The target was a DUF2750 domain-containing protein from Bacteroidota.

Target sequence: MKITNKEIEAVSQLEAFQRYEYFIKRVADSEKMYTLVDENGTFAIADIENSAVLSVWSASEFAEENVVDEWRSFSVKEITLEEFEEEIIDMIEKNNWVMNVFSIKGKSGFIVDINEFAKDLSIEMQKYH

Starting binder sequence: GRTLRELLEEALEAREGRDFVVKLFLFEGVLGVISLPLSEEEAARLSEEERDEIVDEVMEFMRERGLREDRETAAEAVKNFVYYLAWKARQ

Modelled complex:
């Protein structure tokens, strides 16, 4: 589904939790989320006060808005829910990364641990079953 | 510096065996932990007075870390936390 500039502007007015709820609904429906990777395919990980955070978005258009500043040389990578369940959850747990869901310019996303994130997404997925 | 795991362990050790909800938030690049001796359903039904008490805890966290004390930002963090808990309770 194509995300319009009008929708991008509207989402930027939402608070972090509202963007999180939107993310969960969209990803449960599309079965895809997006993150940033470097030229070697390594995930963009931010170090914030002894925490390593992984940022994700519900659509490539939203992720592209964050290809700026320290991430300007990064590119958007699509992650299917199958890939997420099979590989990426384990990687996140092993590295103790925290999810930063749907950050926008000048605002942090919703911060959530991987177990709560996976649970929230799984519950929403059941609505499409 | 402390890791997310260390922050969570400290919050759990401070409890006295009650049900609680742990919420992470990010403020000015500092990861914080808010814990309540309540179930998720009870936490989702917090009154305005109870929310103000949690805002006071966030303000104390900011002060302890040498952060700029900004009650409006703390209230926003607590608001998002309450909305999240209410959403989880409905699922």
């Amino acid at each position: 589904m194509k995300i319009t500039n009008k929708e991008i502007e509207a989402v930027s007015q939402l608070e972090a939790f509202q963007r999180y709820e939107y993310f969960i609904k969209r990803v449960a429906d599309s079965e895809k989320m997006y993150t940033l990777v470097d030229e070697n395919g390594t995930f963009a990980i931010a170090d914030i006060e002894n925490s390593a955070v992984l940022s994700v978005w519900s659509a490539s258009e939203f992720a592209e808005e964050n290809v700026v500043d320290e991430w300007r040389s990064f590119s958007v990578k699509e992650i299917t829910l199958e890939e997420f369940e099979e590989e990426i959850i384990d990687m996140i747990e092993k590295n103790n990364w925290v999810m930063n869901v749907f950050s926008i310019k000048g605002k942090s996303g919703f911060i959530v641990d991987i177990n709560e994130f996976a649970k929230d997404l799984s519950i929403e997925m059941q609505k499409y079953h | 510096g402390r890791t997310l795991r260390e922050l969570l362990e400290e919050a759990l050790e401070a409890r006295e065996g009650r049900d609680f909800v742990v919420k992470l938030f990010l403020f000015e690049g500092v990861l914080g932990v808010i814990s309540l001796p309540l179930s998720e359903e009870e936490a989702a039904r917090l009154s305005e007075e109870e929310r103000d008490e949690i805002v006071d805890e966030v303000m104390e966290f900011m002060r302890e870390r040498g952060l700029r004390e900004d009650r409006e930002t703390a209230a926003e963090a607590v608001k998002n936390f309450v909305y999240y808990l209410a959403w989880k309770a409905r699922q």

Every structure here, and the effect of every sequence change, was inferred by computation rather than measured.

The first design carried Q91Y, which, according to the structural model, decreased binding to the target. Gln91, at the binder's very end, had rested against the target's Ile123. Tyrosine kept that contact and also reached the target's Lys127, with a hydrogen bond. Elsewhere, binder Leu24 settled against target Ile111, while binder Lys23 lost its hydrogen bond to that residue's backbone. The richer local contacts gave no explanation for the decline, and the starting binder remained the working design.

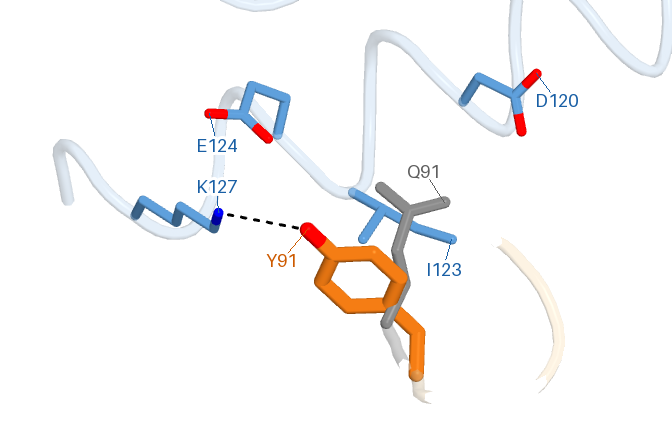
Q91Y beside the target's Asp120, Ile123, Glu124 and Lys127, with the old side chain in gray, the new one in orange and target residues in blue. The close-ups each come from a single predicted structure, whose polar contacts are dashed; the text counts only contacts that most of the models share.

Next, note K79R: it improved the predicted affinity. Lys79, in the binder's fourth helix, had formed a salt bridge with Glu15 in a target loop, and arginine preserved it. Arginine spreads its charge over a flat group with several hydrogen-bond donors, which may have suited the carboxylate better. A salt bridge also appeared between binder Arg65 and target Glu49, so the benefit need not have been entirely local. This became the working design.

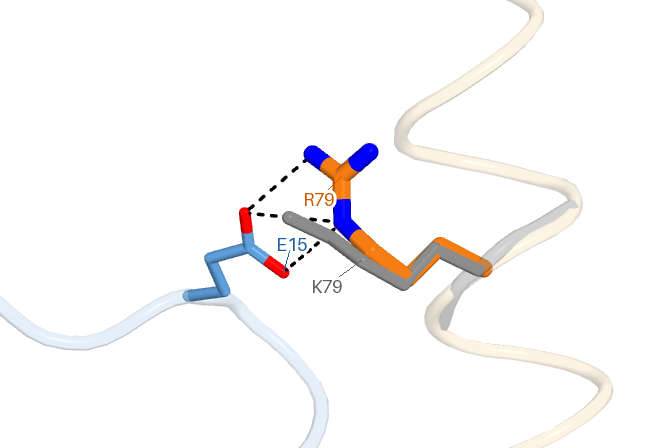
K79R beside the target's Glu15.

With R79Y at that same position, the binder's hold was expected to loosen. Tyrosine made no lasting contact with the target, so the salt bridge to Glu15 was gone, and binder Asn80 lost its hydrogen bond to that glutamate too. Taken together, lysine, arginine and tyrosine suggested that a positive charge was useful here. Arg79 stayed.

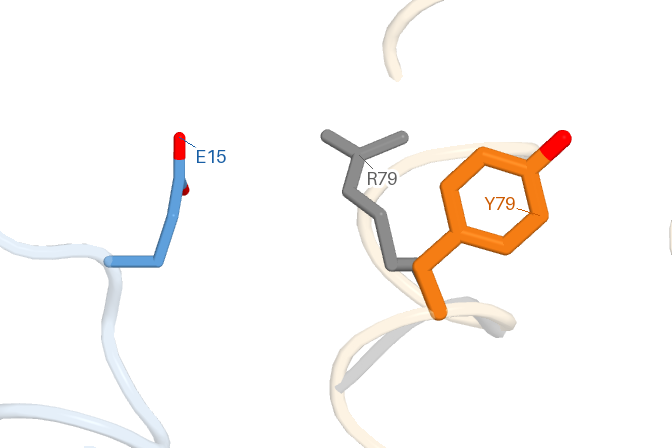
R79Y beside the target's Glu15.

According to the model, R2F left binding essentially unaffected. Arg2, in the loop at the binder's beginning, had only grazed the target's Asn50, and phenylalanine found no consistent partner. An aromatic ring needs a surface to lie against, and apparently none was available. The replacement was not kept.

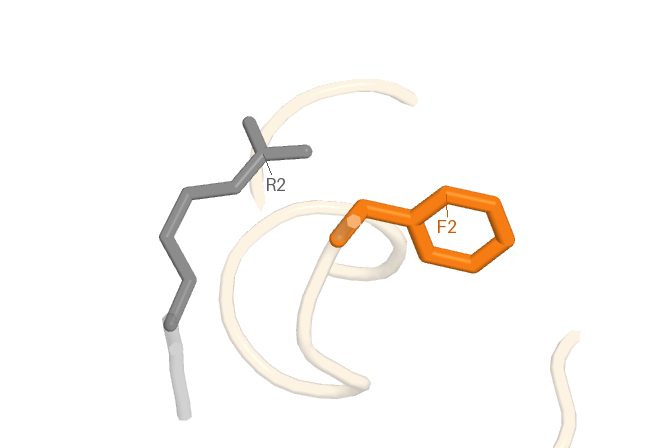
R2F, with the old binder overlaid on the new pose and no target residue near enough to draw.

As for K23N, it left the predicted affinity about where it was. In the starting binder, Lys23 on the first strand had touched the target's Phe110 and Ile111, but in the working design it no longer had a stable contact. The shorter, neutral asparagine had none either, suggesting that the lysine's charge was contributing little. The working design was unchanged.

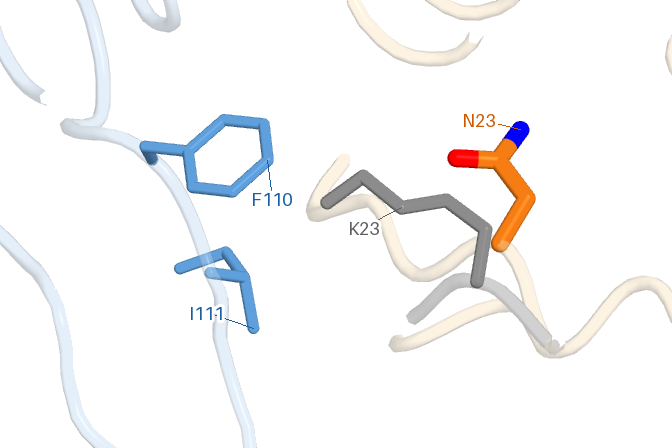
K23N near the target's Phe110 and Ile111.

With Y83D present, the binder was predicted to keep much the same hold. Tyr83, in the fourth helix, had lain against the target's Phe17. Aspartate still touched that ring, although it put a negative charge near the target's Glu15. Losing an aromatic side chain and adding a possible repulsion might both have seemed costly, yet the position tolerated it. With nothing gained, Tyr83 stayed.

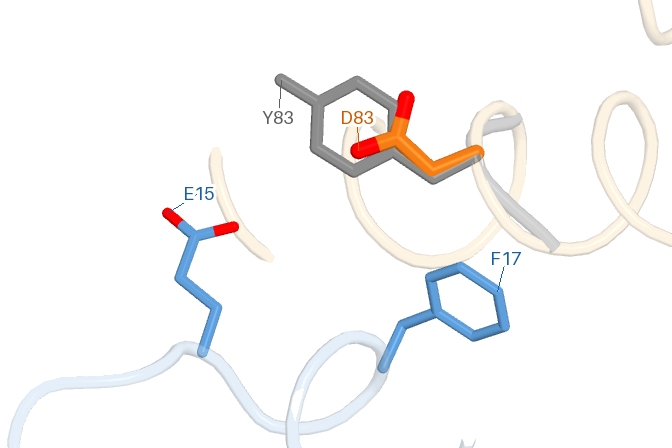
Y83D beside the target's Glu15 and Phe17.

The opposite charge, Y83K, also made little difference to binding in the model. Lysine maintained the contact with the target's Phe17 and added a salt bridge to Glu15. Meanwhile, binder Asn80 lost its hydrogen bond to Glu15, and binder Glu40 came near the like-charged target Glu116. Those changes may have offset one another, but the simpler reading was that position 83 was permissive, since aromatic, acidic and basic side chains fared alike. Tyrosine was again retained.

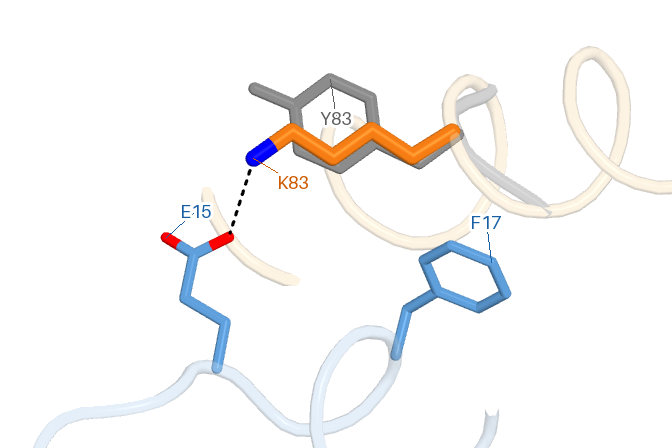
Y83K beside the target's Glu15 and Phe17.

Now consider K88H, which weakened the predicted affinity. Lys88, late in the fourth helix, had been in marginal contact with the target's Glu116 and Asp120. Histidine formed a hydrogen bond to Asp120, but the binder shifted. Its Asp19 and Phe20 picked up contacts with target Ser108, Ile48 and Val53, while its Leu26 left target Ile48 and Ile111, and its Val30 left target Glu49. A long, positive side chain probably suited this acidic patch better than a shorter, mostly neutral ring. Lys88 was retained.

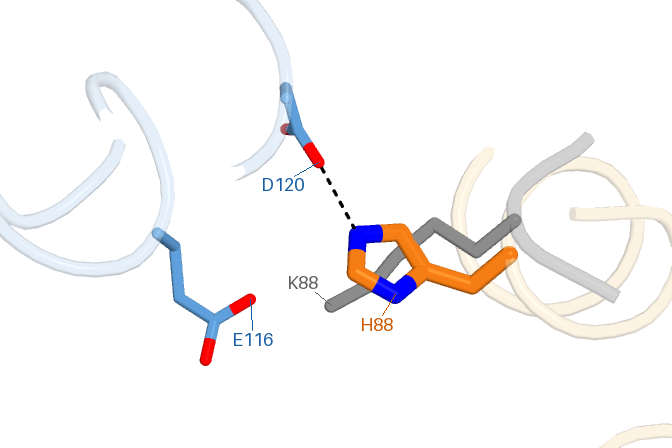
K88H beside the target's Glu116 and Asp120.

Once E76K was introduced, the computed hold loosened sharply. Glu76, in the fourth helix, had sat against the target's Glu15, one negative charge beside another. On paper, lysine should have turned repulsion into attraction, but the model could no longer place the binder with confidence. The contacts did not explain this. Possibly Glu76 helped to position the binder's nearby Arg79, or to support its fold. The glutamate stayed.

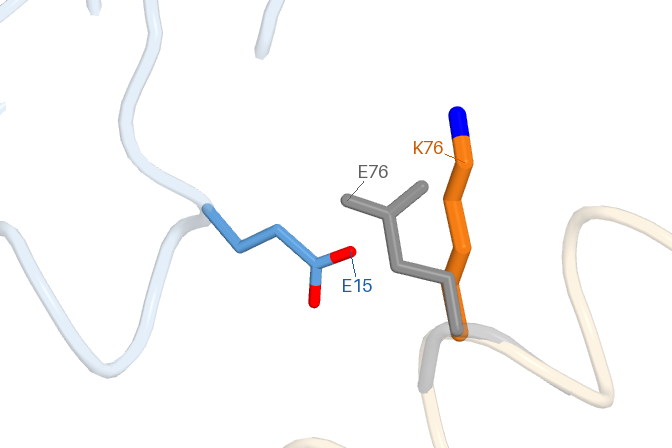
E76K near the target's Glu15.

According to the model, R5F had no appreciable effect on binding. Arg5, in the binder's first helix, had rested on the target's Glu93, whereas phenylalanine only brushed the target's Asn96. Binder Val30 also lost contact with target Glu49, and binder Glu40 approached target Glu116. Neither side chain seemed to matter much at this polar spot, and the replacement was set aside.

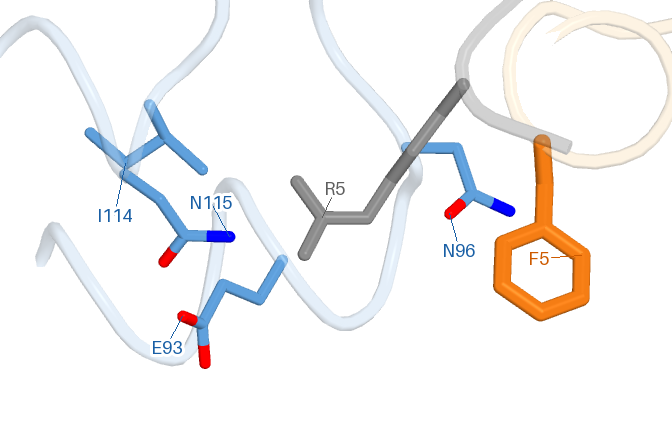
R5F near the target's Glu93, Asn96, Ile114 and Asn115.

Note what happened with N80R: the predicted affinity fell steeply. Asn80, in the fourth helix, had hydrogen-bonded to the target's Glu15 and to the backbone of Phe17, while also nestling against Phe17. With arginine, no reliable placement of the binder emerged. A small amide can satisfy a backbone group at close range, and the much longer arginine probably could not fit that space, however appealing the neighboring negative charge. Asn80 was kept.

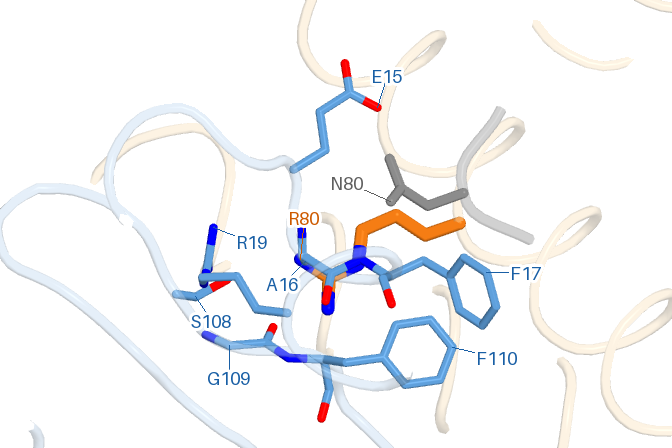
N80R overlaid on the earlier design's pose, among target residues including Glu15, Ala16, Phe17 and Phe110.

With L4Q in place, the binder's grip was expected to stay about the same. In the working design, Leu4 of the first helix had hydrogen-bonded through its backbone to the target's Ser51. Glutamine instead lay against the target's Val98. Its side chain has a short nonpolar stretch that can cover such a surface, which may be why the added polarity was tolerated. Leucine remained.

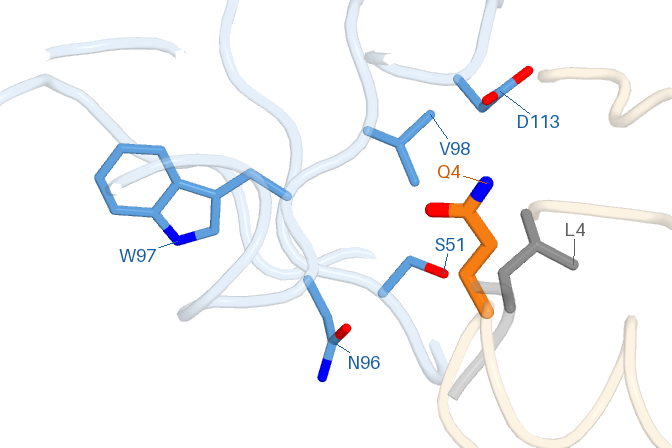
L4Q among target residues including Ser51, Asn96, Val98 and Asp113.

In the structural model, K23L increased binding to the target. Like lysine and asparagine at this first-strand position, leucine made no persistent target contact. The changes were elsewhere: binder Thr3 came to rest on target Asn96, while binder Leu26, Val30 and Glu76 lost their packing against target Ile48, Glu49 and Glu15, respectively. These contacts did not readily account for the gain. Since asparagine had removed the charge without benefit, leucine's hydrophobic character may have helped, perhaps by steadying the strand. The binder with K79R/K23L became the working design.

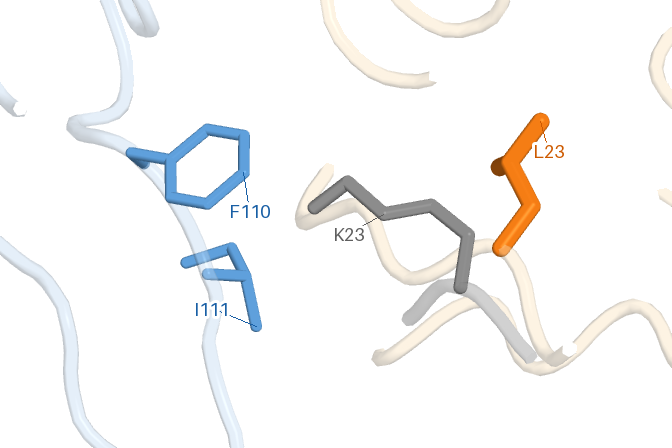
K23L near the target's Phe110 and Ile111.

As for V21P, it greatly weakened the predicted affinity. Neither valine nor proline at this first-strand position had a steady partner on the target, yet the binder moved. Its Thr3 left target Asn96, its Leu4 left Val98, and its Leu24 left Val112, although its Lys88 gained a salt bridge to target Asp120. Proline lacks the backbone hydrogen that strands use for pairing, so it probably distorted the binder's sheet. Val21 stayed.

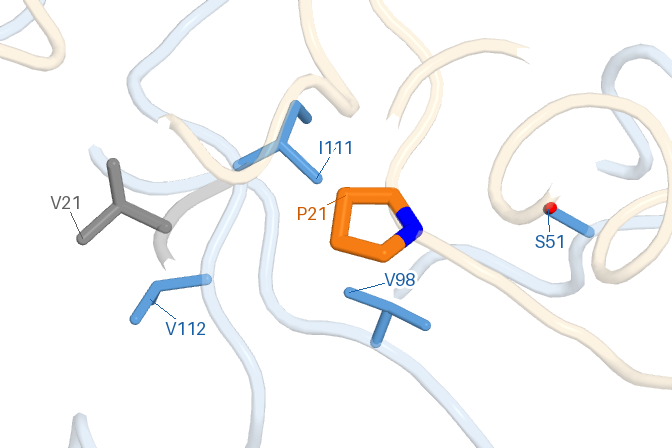
V21P, with the old binder overlaid on the new pose, near the target's Ser51, Val98, Ile111 and Val112.

With P37Y present, the modelled hold became much looser. Pro37 sat in the loop after the binder's second strand, and neither it nor tyrosine engaged the target. The binder again shifted, losing its contacts through Thr3, Leu4 and Leu24 and gaining the bridge from Lys88 to target Asp120. Proline restricts the backbone, so its removal may have relaxed a turn that organized the binder. The replacement was discarded.

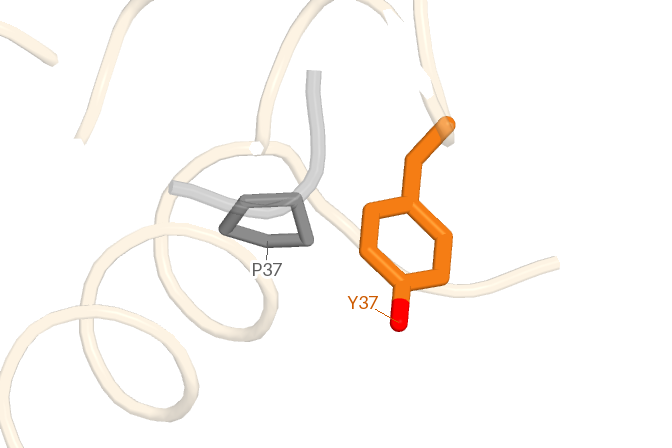
P37Y, with the old binder overlaid on the new pose and no target residue within drawing range.

According to the model, S35N decreased binding by a wide margin. Ser35, in the second strand, had no regular contact with the target, and neither did asparagine. The binder was displaced, with the same losses at target Asn96, Val98 and Val112 and the same new bridge to Asp120. The cause was presumably internal, as asparagine is larger than serine and generally less comfortable in a strand. Ser35 was retained.

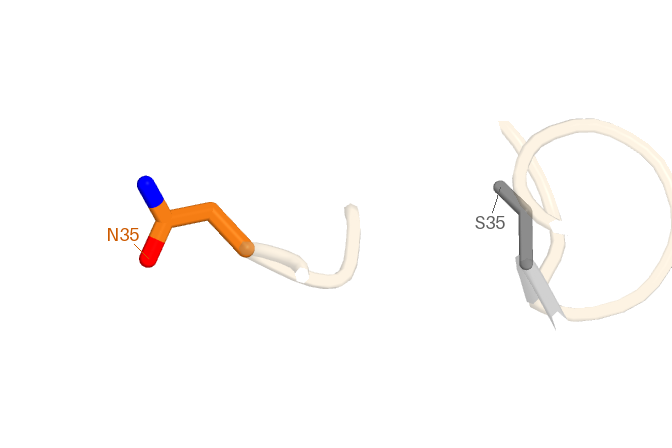
S35N, with the old binder overlaid on the new pose and no target residue close enough to show.

Next, note L31F: the predicted affinity was far weaker. Leu31, in the second strand, had lightly touched the target's Ile48, Ser51, Val98 and Ile111, a largely hydrophobic patch. Phenylalanine held none of these contacts. As the binder shifted, its Thr3 and Leu24 left target Asn96 and Val112, and its Lys88 again paired with target Asp120. The rigid ring may have been too bulky for a space that accommodated leucine, so Leu31 stayed.

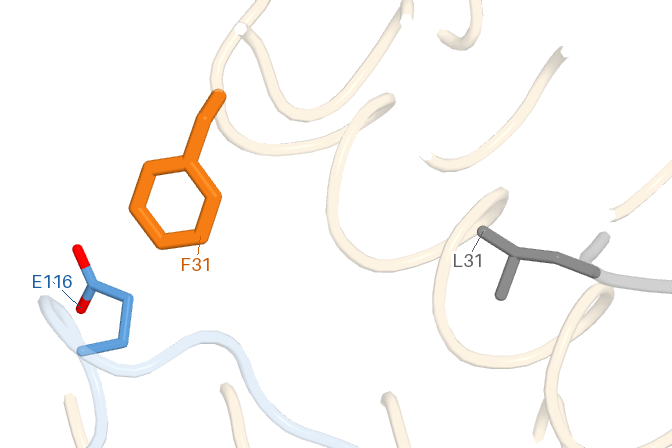
L31F, with the old binder overlaid on the new pose and the target's Glu116 drawn.

Given V30E, the binder's hold was expected to remain roughly as it was. Val30, also in the second strand, had just skimmed the target's Ile48. Glutamate brought its charge close to the target's Glu49, while binder Leu26 regained its contact with target Ile48. The repulsion may have been softened by water or balanced by that packing. The replacement was not carried forward.

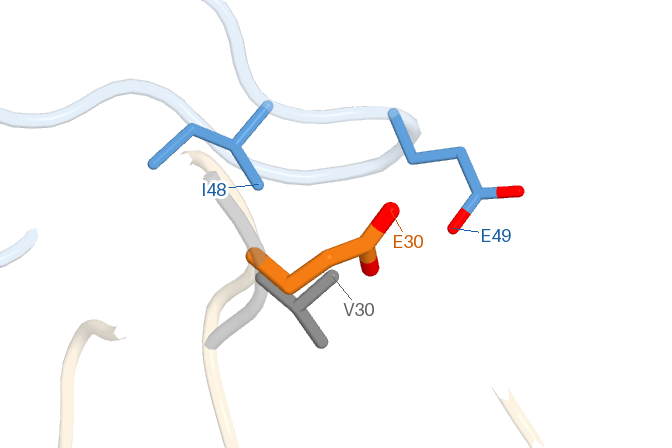
V30E beside the target's Ile48 and Glu49.

In the model, E42Q left binding practically unchanged. Position 42, in the binder's second helix, made no sustained target contact as either glutamate or glutamine, though binder Leu26 again returned to target Ile48. Removing a charge away from the interface, with little change in shape, apparently mattered little. The working design stood.

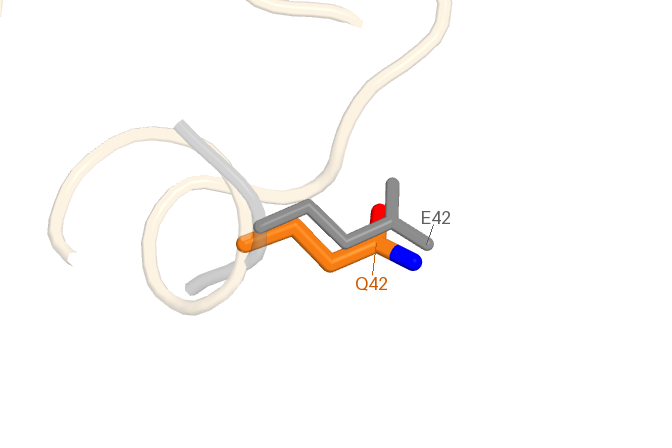
E42Q, with no target residue near enough to be drawn.

The best design overall therefore carried K79R/K23L. It was predicted to bind far better than the starting binder, and its interface was modelled with confidence.

Final binder sequence: GRTLRELLEEALEAREGRDFVVLLFLFEGVLGVISLPLSEEEAARLSEEERDEIVDEVMEFMRERGLREDRETAAEAVRNFVYYLAWKARQ

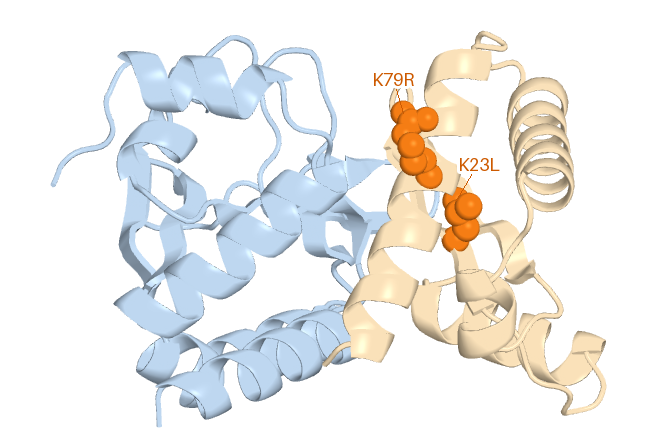
The whole final complex, with the target in pale blue, the binder in pale orange and the side chains that differ from the start as orange spheres.

So what did this target want? The predictions favored a binder whose fourth helix presented a positive side chain at 79, preferably arginine, to the target's Glu15, and a compact asparagine at 80 to Glu15 and the Phe17 backbone. The binder's aromatic Tyr84 and Trp87 covered target Phe17 and Tyr20, with Tyr84 also hydrogen-bonding to Asp120, although neither was replaced to test its importance. Lysine was preferred to histidine at 88, facing the target's Glu116 and Asp120, and glutamine to tyrosine at 91, against Ile123.

On the other part of the interface, binder Leu4, Leu24 and Leu26 supplied nonpolar contact with target Val98, Ile111 and Val112, and leucine was favored at binder position 23 even without a direct contact. Binder positions 2, 4, 5, 30, 42 and 83 tolerated the replacements tried.

The predictions argued against larger side chains at binder positions 31 and 80, against reversing the charge of Glu76 merely because it faced another acid, and against disturbing Val21, Ser35 and Pro37, which probably held the binder in the shape that this target's surface required.